Biochemist: The target is ribonuclease H from a Lachnospiraceae bacterium: MSDIFKVNVYIETDNGSRKKLYRGFGAAVEYIRKNKQRESRIVSGVCYGTWNLAYILALTGALNLLKSPCIVTIYSDNEHVCDSISSGRVNDWRRNGWRTAKGEPIANTEEWRELYKALSNHELHYMHSTGKSAYSVEIQDAIKEVRNKGGYYQQAFCDSRG

The starting nanobody, numbered sequentially along its chain, is: QVQLVESGGGLVQAGGSLRLSCAASGRTSSINAMGWFRQAPGKEREFVAAIKWDGDNTYYADSVKGRFTISRDNAKNTVYLQMNSLKPEDTAVYYCAAKVGFGFPNREESYQYWGQGTQVTVSS

Predicted complex (target, then binder):
């Protein structure tokens, strides 16, 4: 029987404003082996959008690195995204066509759909966390690198036509 | 906010059968799976069976496979556990649980709402 890996995901952005603006995001994915050896990977990107959008994208990128079902603990200060995952609100949205109780499309519908797919094979827990993690420097450096390469999202979620 | 109420427990002879029921109320649209766990005196709570709310996927502990059957009635928001060929080692408090988050159906850590439990006693 293969073991299920425990994974920690640390999410940061380079701007905490809730306004729509150009911002960077990143996540560290830390794998914890049975022998307590730790391995890590960093994902990063840029978007034009809200703080919530950036967190959705960072978490999706982190989860997409996982090759098999994992027990995932998310360290985040974004209560909206994490509470939506843990409270069952995402299941309500999915069953109601990704609409609010009043019938309006939820914000960031397409990004939530992609995140839902990424979540579906894992066990998710979140820890409310403010301040820096052991990966904060690495995450922020990765964000600077993607900005320097000109890695802007050019309507990324609107232009995905498979 | 989901509330769970178990029923159907009792005393039964070895080889007998019981059917447990668990009715869910409240925000039931958030439920993606329901399951049964049990705890014998002095032991840790263990997984028994689970069923996904969408589709027909079922999961069973090895110790009950072939003897227990989980089913659901979505119109009543109710899950059932049919327990056949009962053994004294099946004696336990049986708990119904509901999963609204993301997680594996056989892990109690994946379940957010729990009933109060119903006693099943199997005499030899």

Structural biologist: All the structures and changes in binding we discuss are computed, not measured.

Biochemist: What does F102N do in the nanobody's CDR3?

Structural biologist: It is predicted to diminish binding sharply, so we keep the starting design. F102 nestles among the target's I85, Y116, L119, S120 and L124, and its backbone hydrogen bonds with that of L124. With asparagine, no reliable binding arrangement emerges. A small polar amide is probably a poor substitute for an aromatic ring in this largely hydrophobic pocket.

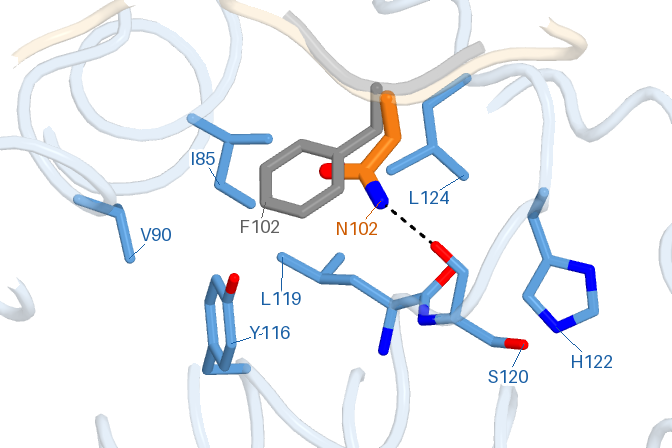
F102N beside the target's I85, Y116, L119, S120 and L124, with the old side chain gray, the new one orange and target residues blue. Dashes in these pictures mark polar contacts in a single prediction; the text counts only contacts that most of the models share.

Biochemist: What about S110A, also in CDR3?

Structural biologist: It comes out ahead in the prediction and becomes the working design. Alanine gives up serine's hydrogen bond to the target's E123. Meanwhile, the binder's F104 gains packing against target I71 and a backbone hydrogen bond to E123, while binder G103 loses its backbone bond to target H122. Removing the hydroxyl may let the loop settle more favorably.

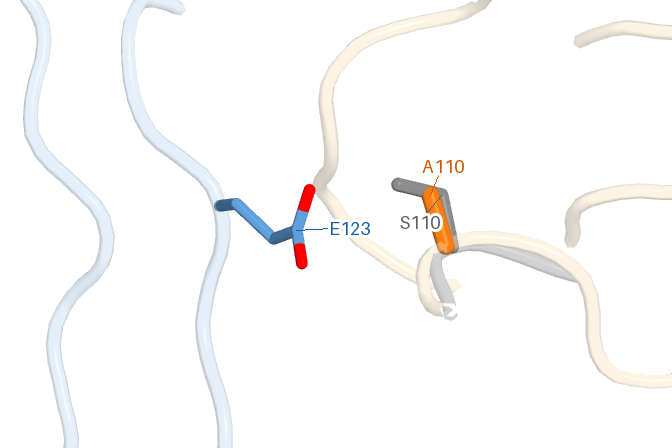
S110A next to the target's E123.

Biochemist: And S29E in CDR1 together with F102D?

Structural biologist: That pair is predicted to destabilize the complex severely, and the nanobody's placement becomes uncertain. The binder's S29 normally hydrogen bonds to the target's D92, which glutamate could repel, while aspartate would put a charge in F102's hydrophobic pocket. Either could be responsible, though losing the ring would fit the F102N result.

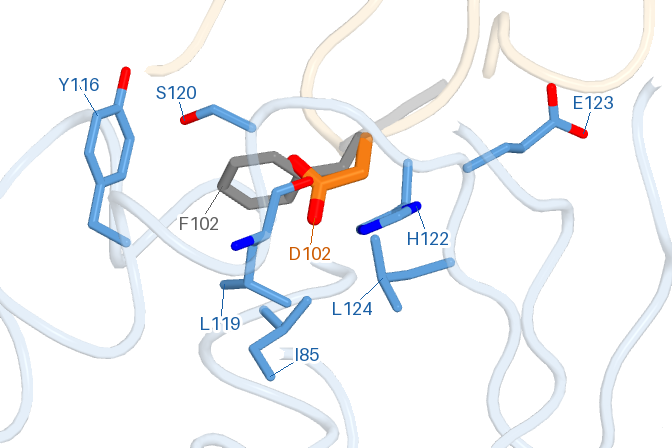
F102D, laid onto the earlier design's pose, among target residues including I85, Y116, L119 and L124.

Biochemist: How does N32R fare in CDR1?

Structural biologist: Predicted binding is about the same, so the working design stays. Asparagine only grazes the target's N91 and R95, whereas the longer arginine lies against N91 and hydrogen bonds to both it and Y116. Elsewhere, the binder's F104 loses its packing on target H122. New polar contacts need not bring a net gain, perhaps because they replace bonds to water.

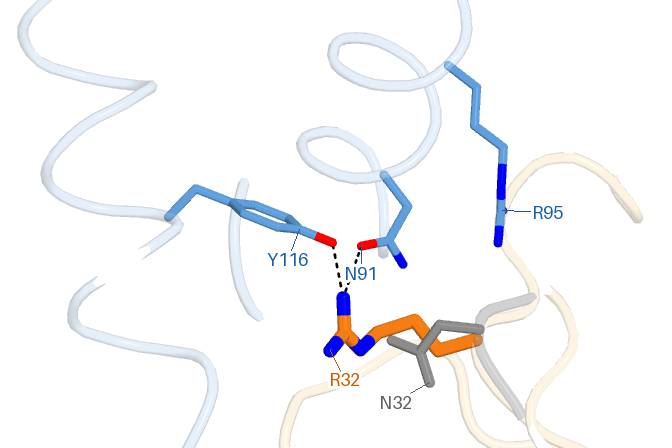
N32R with the target's N91, R95 and Y116.

Biochemist: Suppose we combine S30Q in CDR1 with G101N and F104H in CDR3.

Structural biologist: That variant comes out far behind in the prediction. F104 covers the target's I4, P69, C70, I71, H122 and E123; the more polar histidine gives up that packing and makes a backbone hydrogen bond with target N121. In CDR1, Q30 loses the backbone bond to target D92, and R27 loses its salt bridge to the same residue. New contacts, including binder N101 against target S86, apparently cannot compensate, but no single mutation can be blamed.

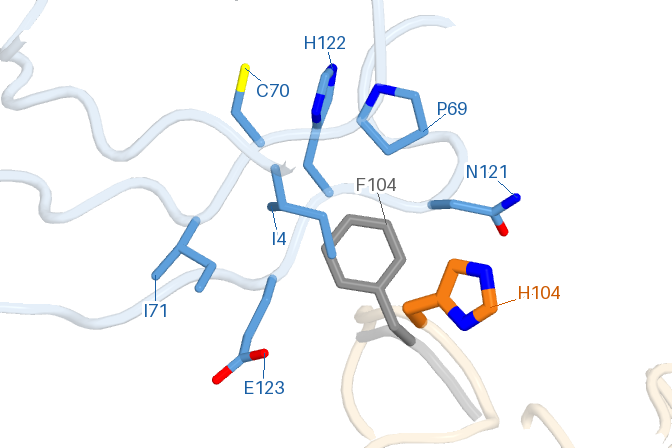
F104H with the target's I4, P69, C70, I71 and N121 to E123.

Biochemist: What happens with T28L and I31F in CDR1, plus R107M in CDR3?

Structural biologist: They are predicted to diminish binding greatly. Methionine still touches the target's E123, but lacks arginine's salt bridge to it and its packing on I71. The binder's L28 remains marginal, and F31 keeps the backbone hydrogen bond to target R95. Losing the charge pair is a plausible cause, although binder R27 and V100 also lose contacts with target S87 and G88, respectively.

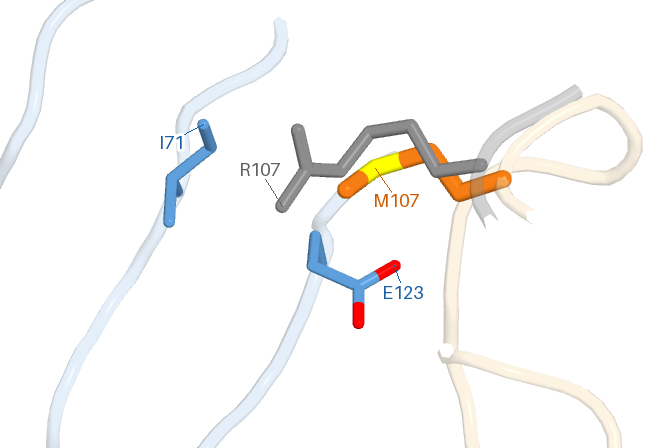
R107M beside the target's I71 and E123.

Biochemist: How about F104W, P105L and A110S, all in CDR3?

Structural biologist: The prediction puts this variant far behind. Tryptophan retains most of phenylalanine's packing, but loses the target's H122 and the backbone hydrogen bond to E123. The binder's R107 also slips off target I71. L105 has no lasting contact, and the restored S110 does not recover its bond to E123. The bulkier ring or the missing proline may shift the loop, and the variant also undoes an earlier gain.

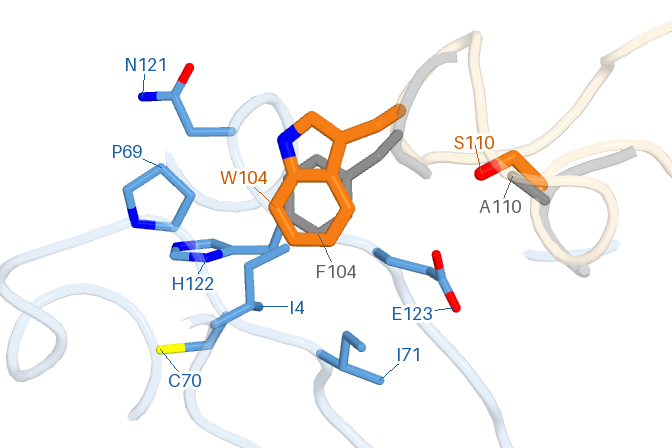
F104W and A110S with target residues including I4, P69, I71, H122 and E123.

Biochemist: And G101E with E109L, in the same loop?

Structural biologist: Together they are predicted to destabilize the complex. E101 reaches the target's S86, which glycine only brushes, while L109 loses glutamate's faint contact with target E123 and H125. The binder's F104 gives up its packing on H122 and its backbone bond to E123, and R107 leaves I71. The extra contact may come at the expense of the loop's fit.

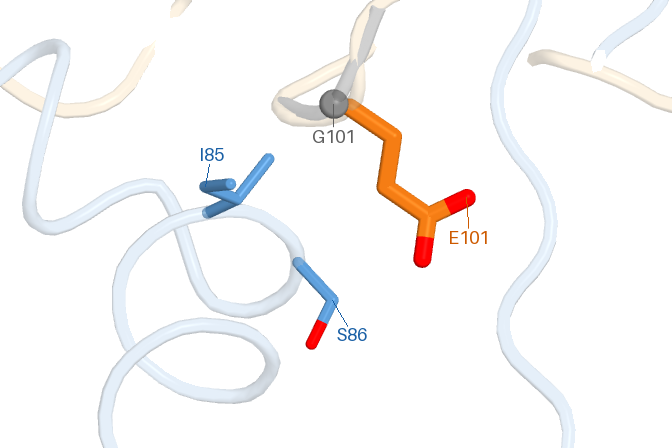
G101E near the target's I85 and S86.

Biochemist: What do D54E in CDR2 and P105E in CDR3 do?

Structural biologist: They are predicted to boost binding, and this variant becomes the working design. E54 keeps aspartate's salt bridges with the target's R94 and R95, and position 105 still has no persistent target contact. The contacts therefore don't explain the gain. Glutamate's longer reach or a freer CDR3 backbone might help, but we can't separate the two.

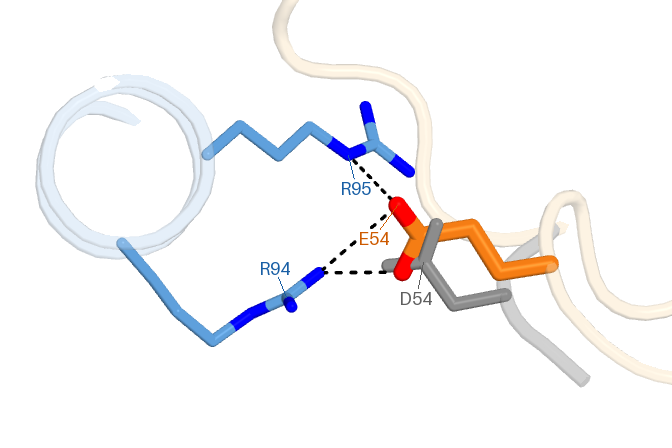
D54E with the target's R94 and R95.

Biochemist: On that background, what about G101S and N106P in CDR3?

Structural biologist: Binding is predicted to diminish substantially. S101 only skims the target's I85 and S86, and P106 makes no sustained contact. The binder's F104 loses its packing on target C70, I71 and E123, despite new polar contacts nearby, including a salt bridge from binder K99 to E123. Proline restricts the backbone and may reshape the loop, though it isn't tested alone.

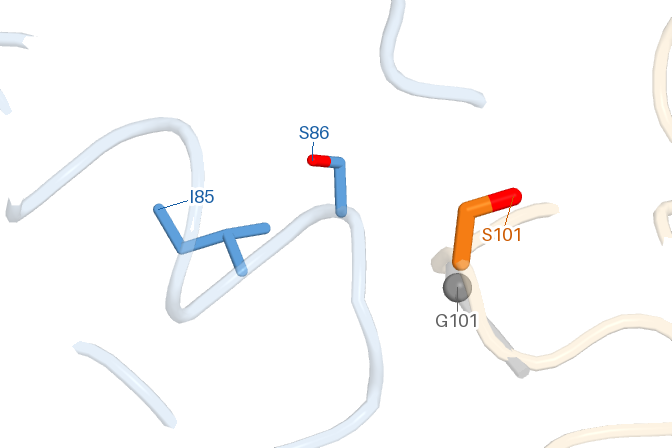
G101S beside the target's I85 and S86.

Biochemist: What does N32R do alone in the current working design?

Structural biologist: It comes out roughly level in the prediction and is not kept. Arginine again rests against the target's N91 and hydrogen bonds to Y116. On both backgrounds, then, this edge of the site seems to accommodate the long side chain without rewarding it.

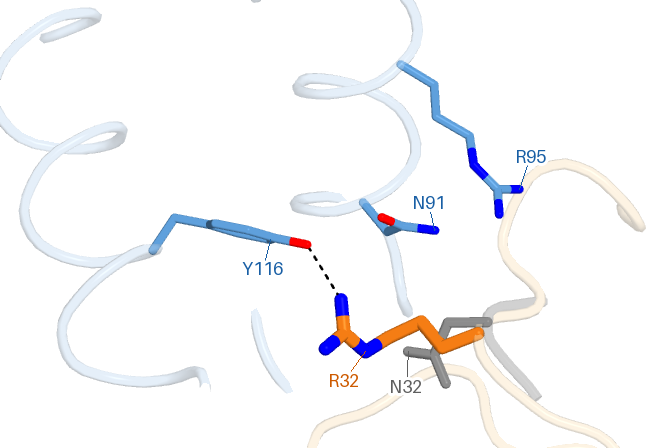
N32R near the target's N91, R95 and Y116.

Biochemist: And N32R combined with G101S and E108P?

Structural biologist: That combination is predicted to destabilize the complex badly, leaving no dependable pose from which to read contacts. N32R alone is tolerated, so suspicion falls on the CDR3 mutations. The binder's E108 has no steady contact with the target, but proline there could distort the loop that presents F102 and F104.

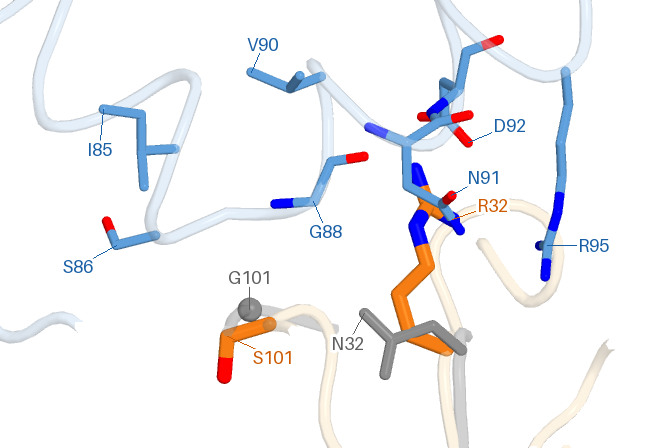
G101S and N32R, laid onto the earlier design's pose, near target residues including I85, S86, N91 and R95.

Biochemist: What about S30T in CDR1?

Structural biologist: Predicted binding is essentially unchanged, and we stay with serine. Threonine preserves the packing on the target's G88 and the backbone hydrogen bonds to N91 and D92, although binder R27 loses its bond to the backbone of target S87. There appears to be room for the added methyl group, but no benefit.

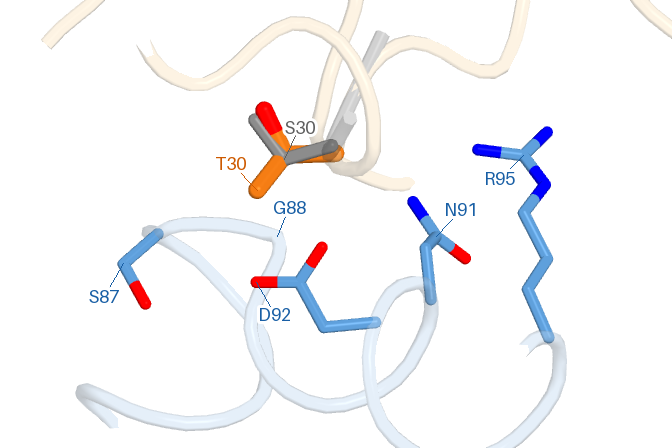
S30T with the target's S87, G88, N91, D92 and R95.

Biochemist: How does W53F in CDR2 fare alongside G103D and F104P?

Structural biologist: The variant falls far behind in the prediction, with no convincing docked arrangement. The binder's W53 has only a glancing contact with target R95, so the CDR3 changes look more suspect. Proline removes F104's broad aromatic surface and constrains the backbone, while aspartate replaces a flexible glycine and brings negative charge near the target's E123.

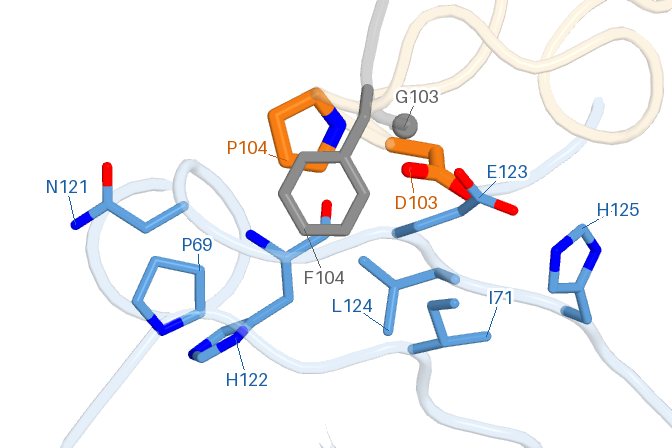
F104P and G103D, laid onto the earlier design's pose, near the target's P69, I71 and N121 to H125.

Biochemist: What if we make I31G and N32S in CDR1, with G101Y?

Structural biologist: They are predicted to diminish binding by a wide margin. G31 keeps the backbone hydrogen bond to the target's R95, S32 has no regular contact, and Y101 leans on target S86. But binder V100 comes away from target S87 and G88, and binder S30 loses its backbone bond to N91. Tyrosine may crowd its neighbor, or glycine may loosen CDR1.

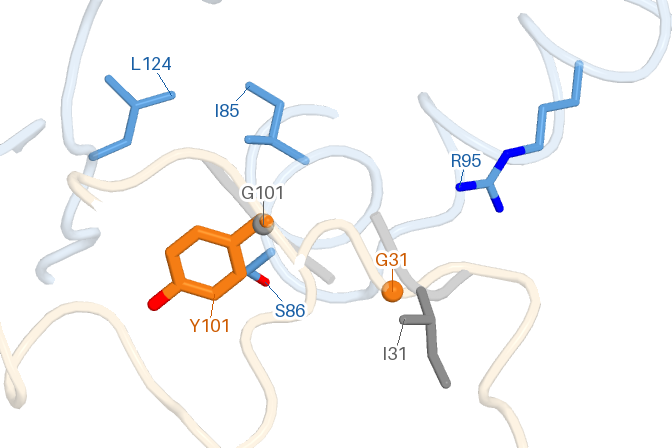
G101Y and I31G with the target's I85, S86, R95 and L124.

Biochemist: And G101N by itself?

Structural biologist: It comes out behind in the prediction, even though asparagine packs against the target's I85 and S86 and hydrogen bonds to the backbone of L124. The contacts don't account for that. Fitting an amide right beside the binder's F102 may carry a cost in strain or lost hydration.

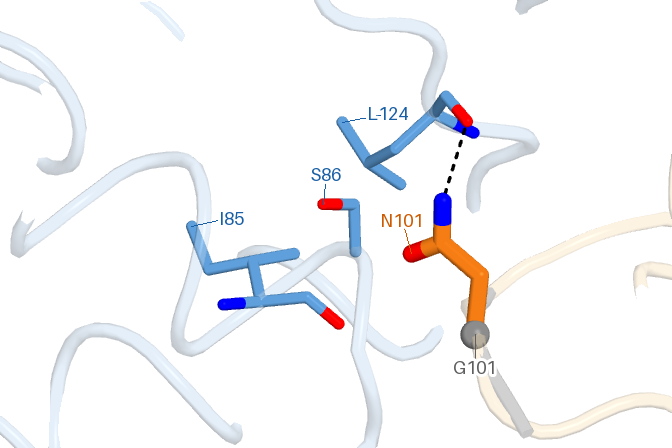
G101N among the target's I85, S86 and L124.

Biochemist: What about N32R with K99M and G101S?

Structural biologist: This variant is predicted to stabilize the complex and becomes the working design. S101 now hydrogen bonds to the backbone of the target's I85 and packs on S86, while R32 again engages target N91 and Y116. The binder's I31 gains a backbone bond to N91, and A110 settles against target E123. M99, like lysine, makes no steady target contact, so any effect is probably indirect. The earlier G101S variants both carried a new proline, which may explain the contrast, but the credit here belongs to the combination.

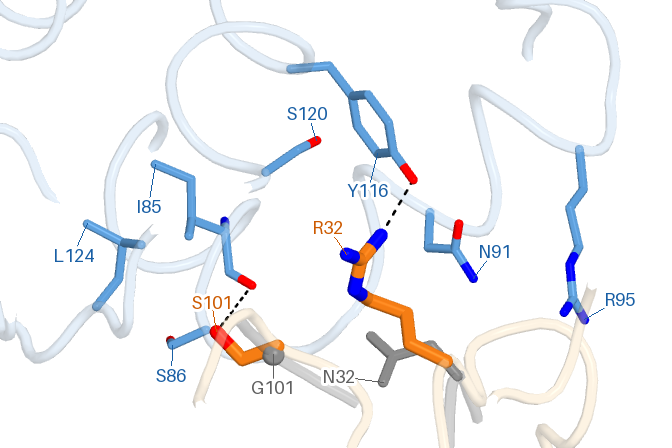
N32R and G101S with target residues including I85, S86, N91, R95 and Y116.

Biochemist: Which design is best overall?

Structural biologist: That one, carrying N32R, D54E, K99M, G101S, P105E and S110A. It comes out far ahead of the start in the prediction, with a confidently modelled interface. Its sequence is: QVQLVESGGGLVQAGGSLRLSCAASGRTSSIRAMGWFRQAPGKEREFVAAIKWEGDNTYYADSVKGRFTISRDNAKNTVYLQMNSLKPEDTAVYYCAAMVSFGFENREEAYQYWGQGTQVTVSS

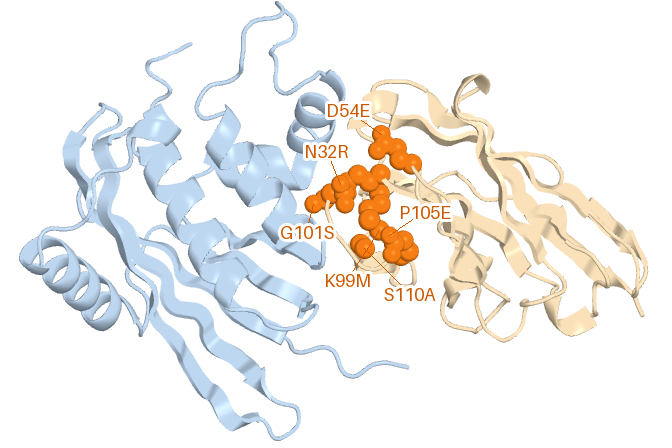
The whole final complex, with the target pale blue, the binder pale orange and side chains that differ from the start as orange spheres.

Biochemist: So what does this target want from a binder?

Structural biologist: The predictions favor phenylalanine at binder position 102, in the pocket around the target's I85, Y116, L119 and L124, and another at 104, across I4, P69, C70 and I71. Charges should complement the target: arginine at 107 for E123, arginine at 27 for D92, and an acidic side chain at 54 for R94 and R95.

Small residues suit the binder's other close approaches: serine at 29, serine or threonine at 30, valine at 100, alanine at 110, and glycine or, in the right company, serine at 101. Arginine at 32 fits but brings no predicted gain alone.

The predictions argue against polar replacements for either phenylalanine, larger side chains at 101 and new prolines in CDR3, although much of that evidence comes from combined mutations. Above all, they disfavor adding contacts at the expense of the aromatic packing already in place.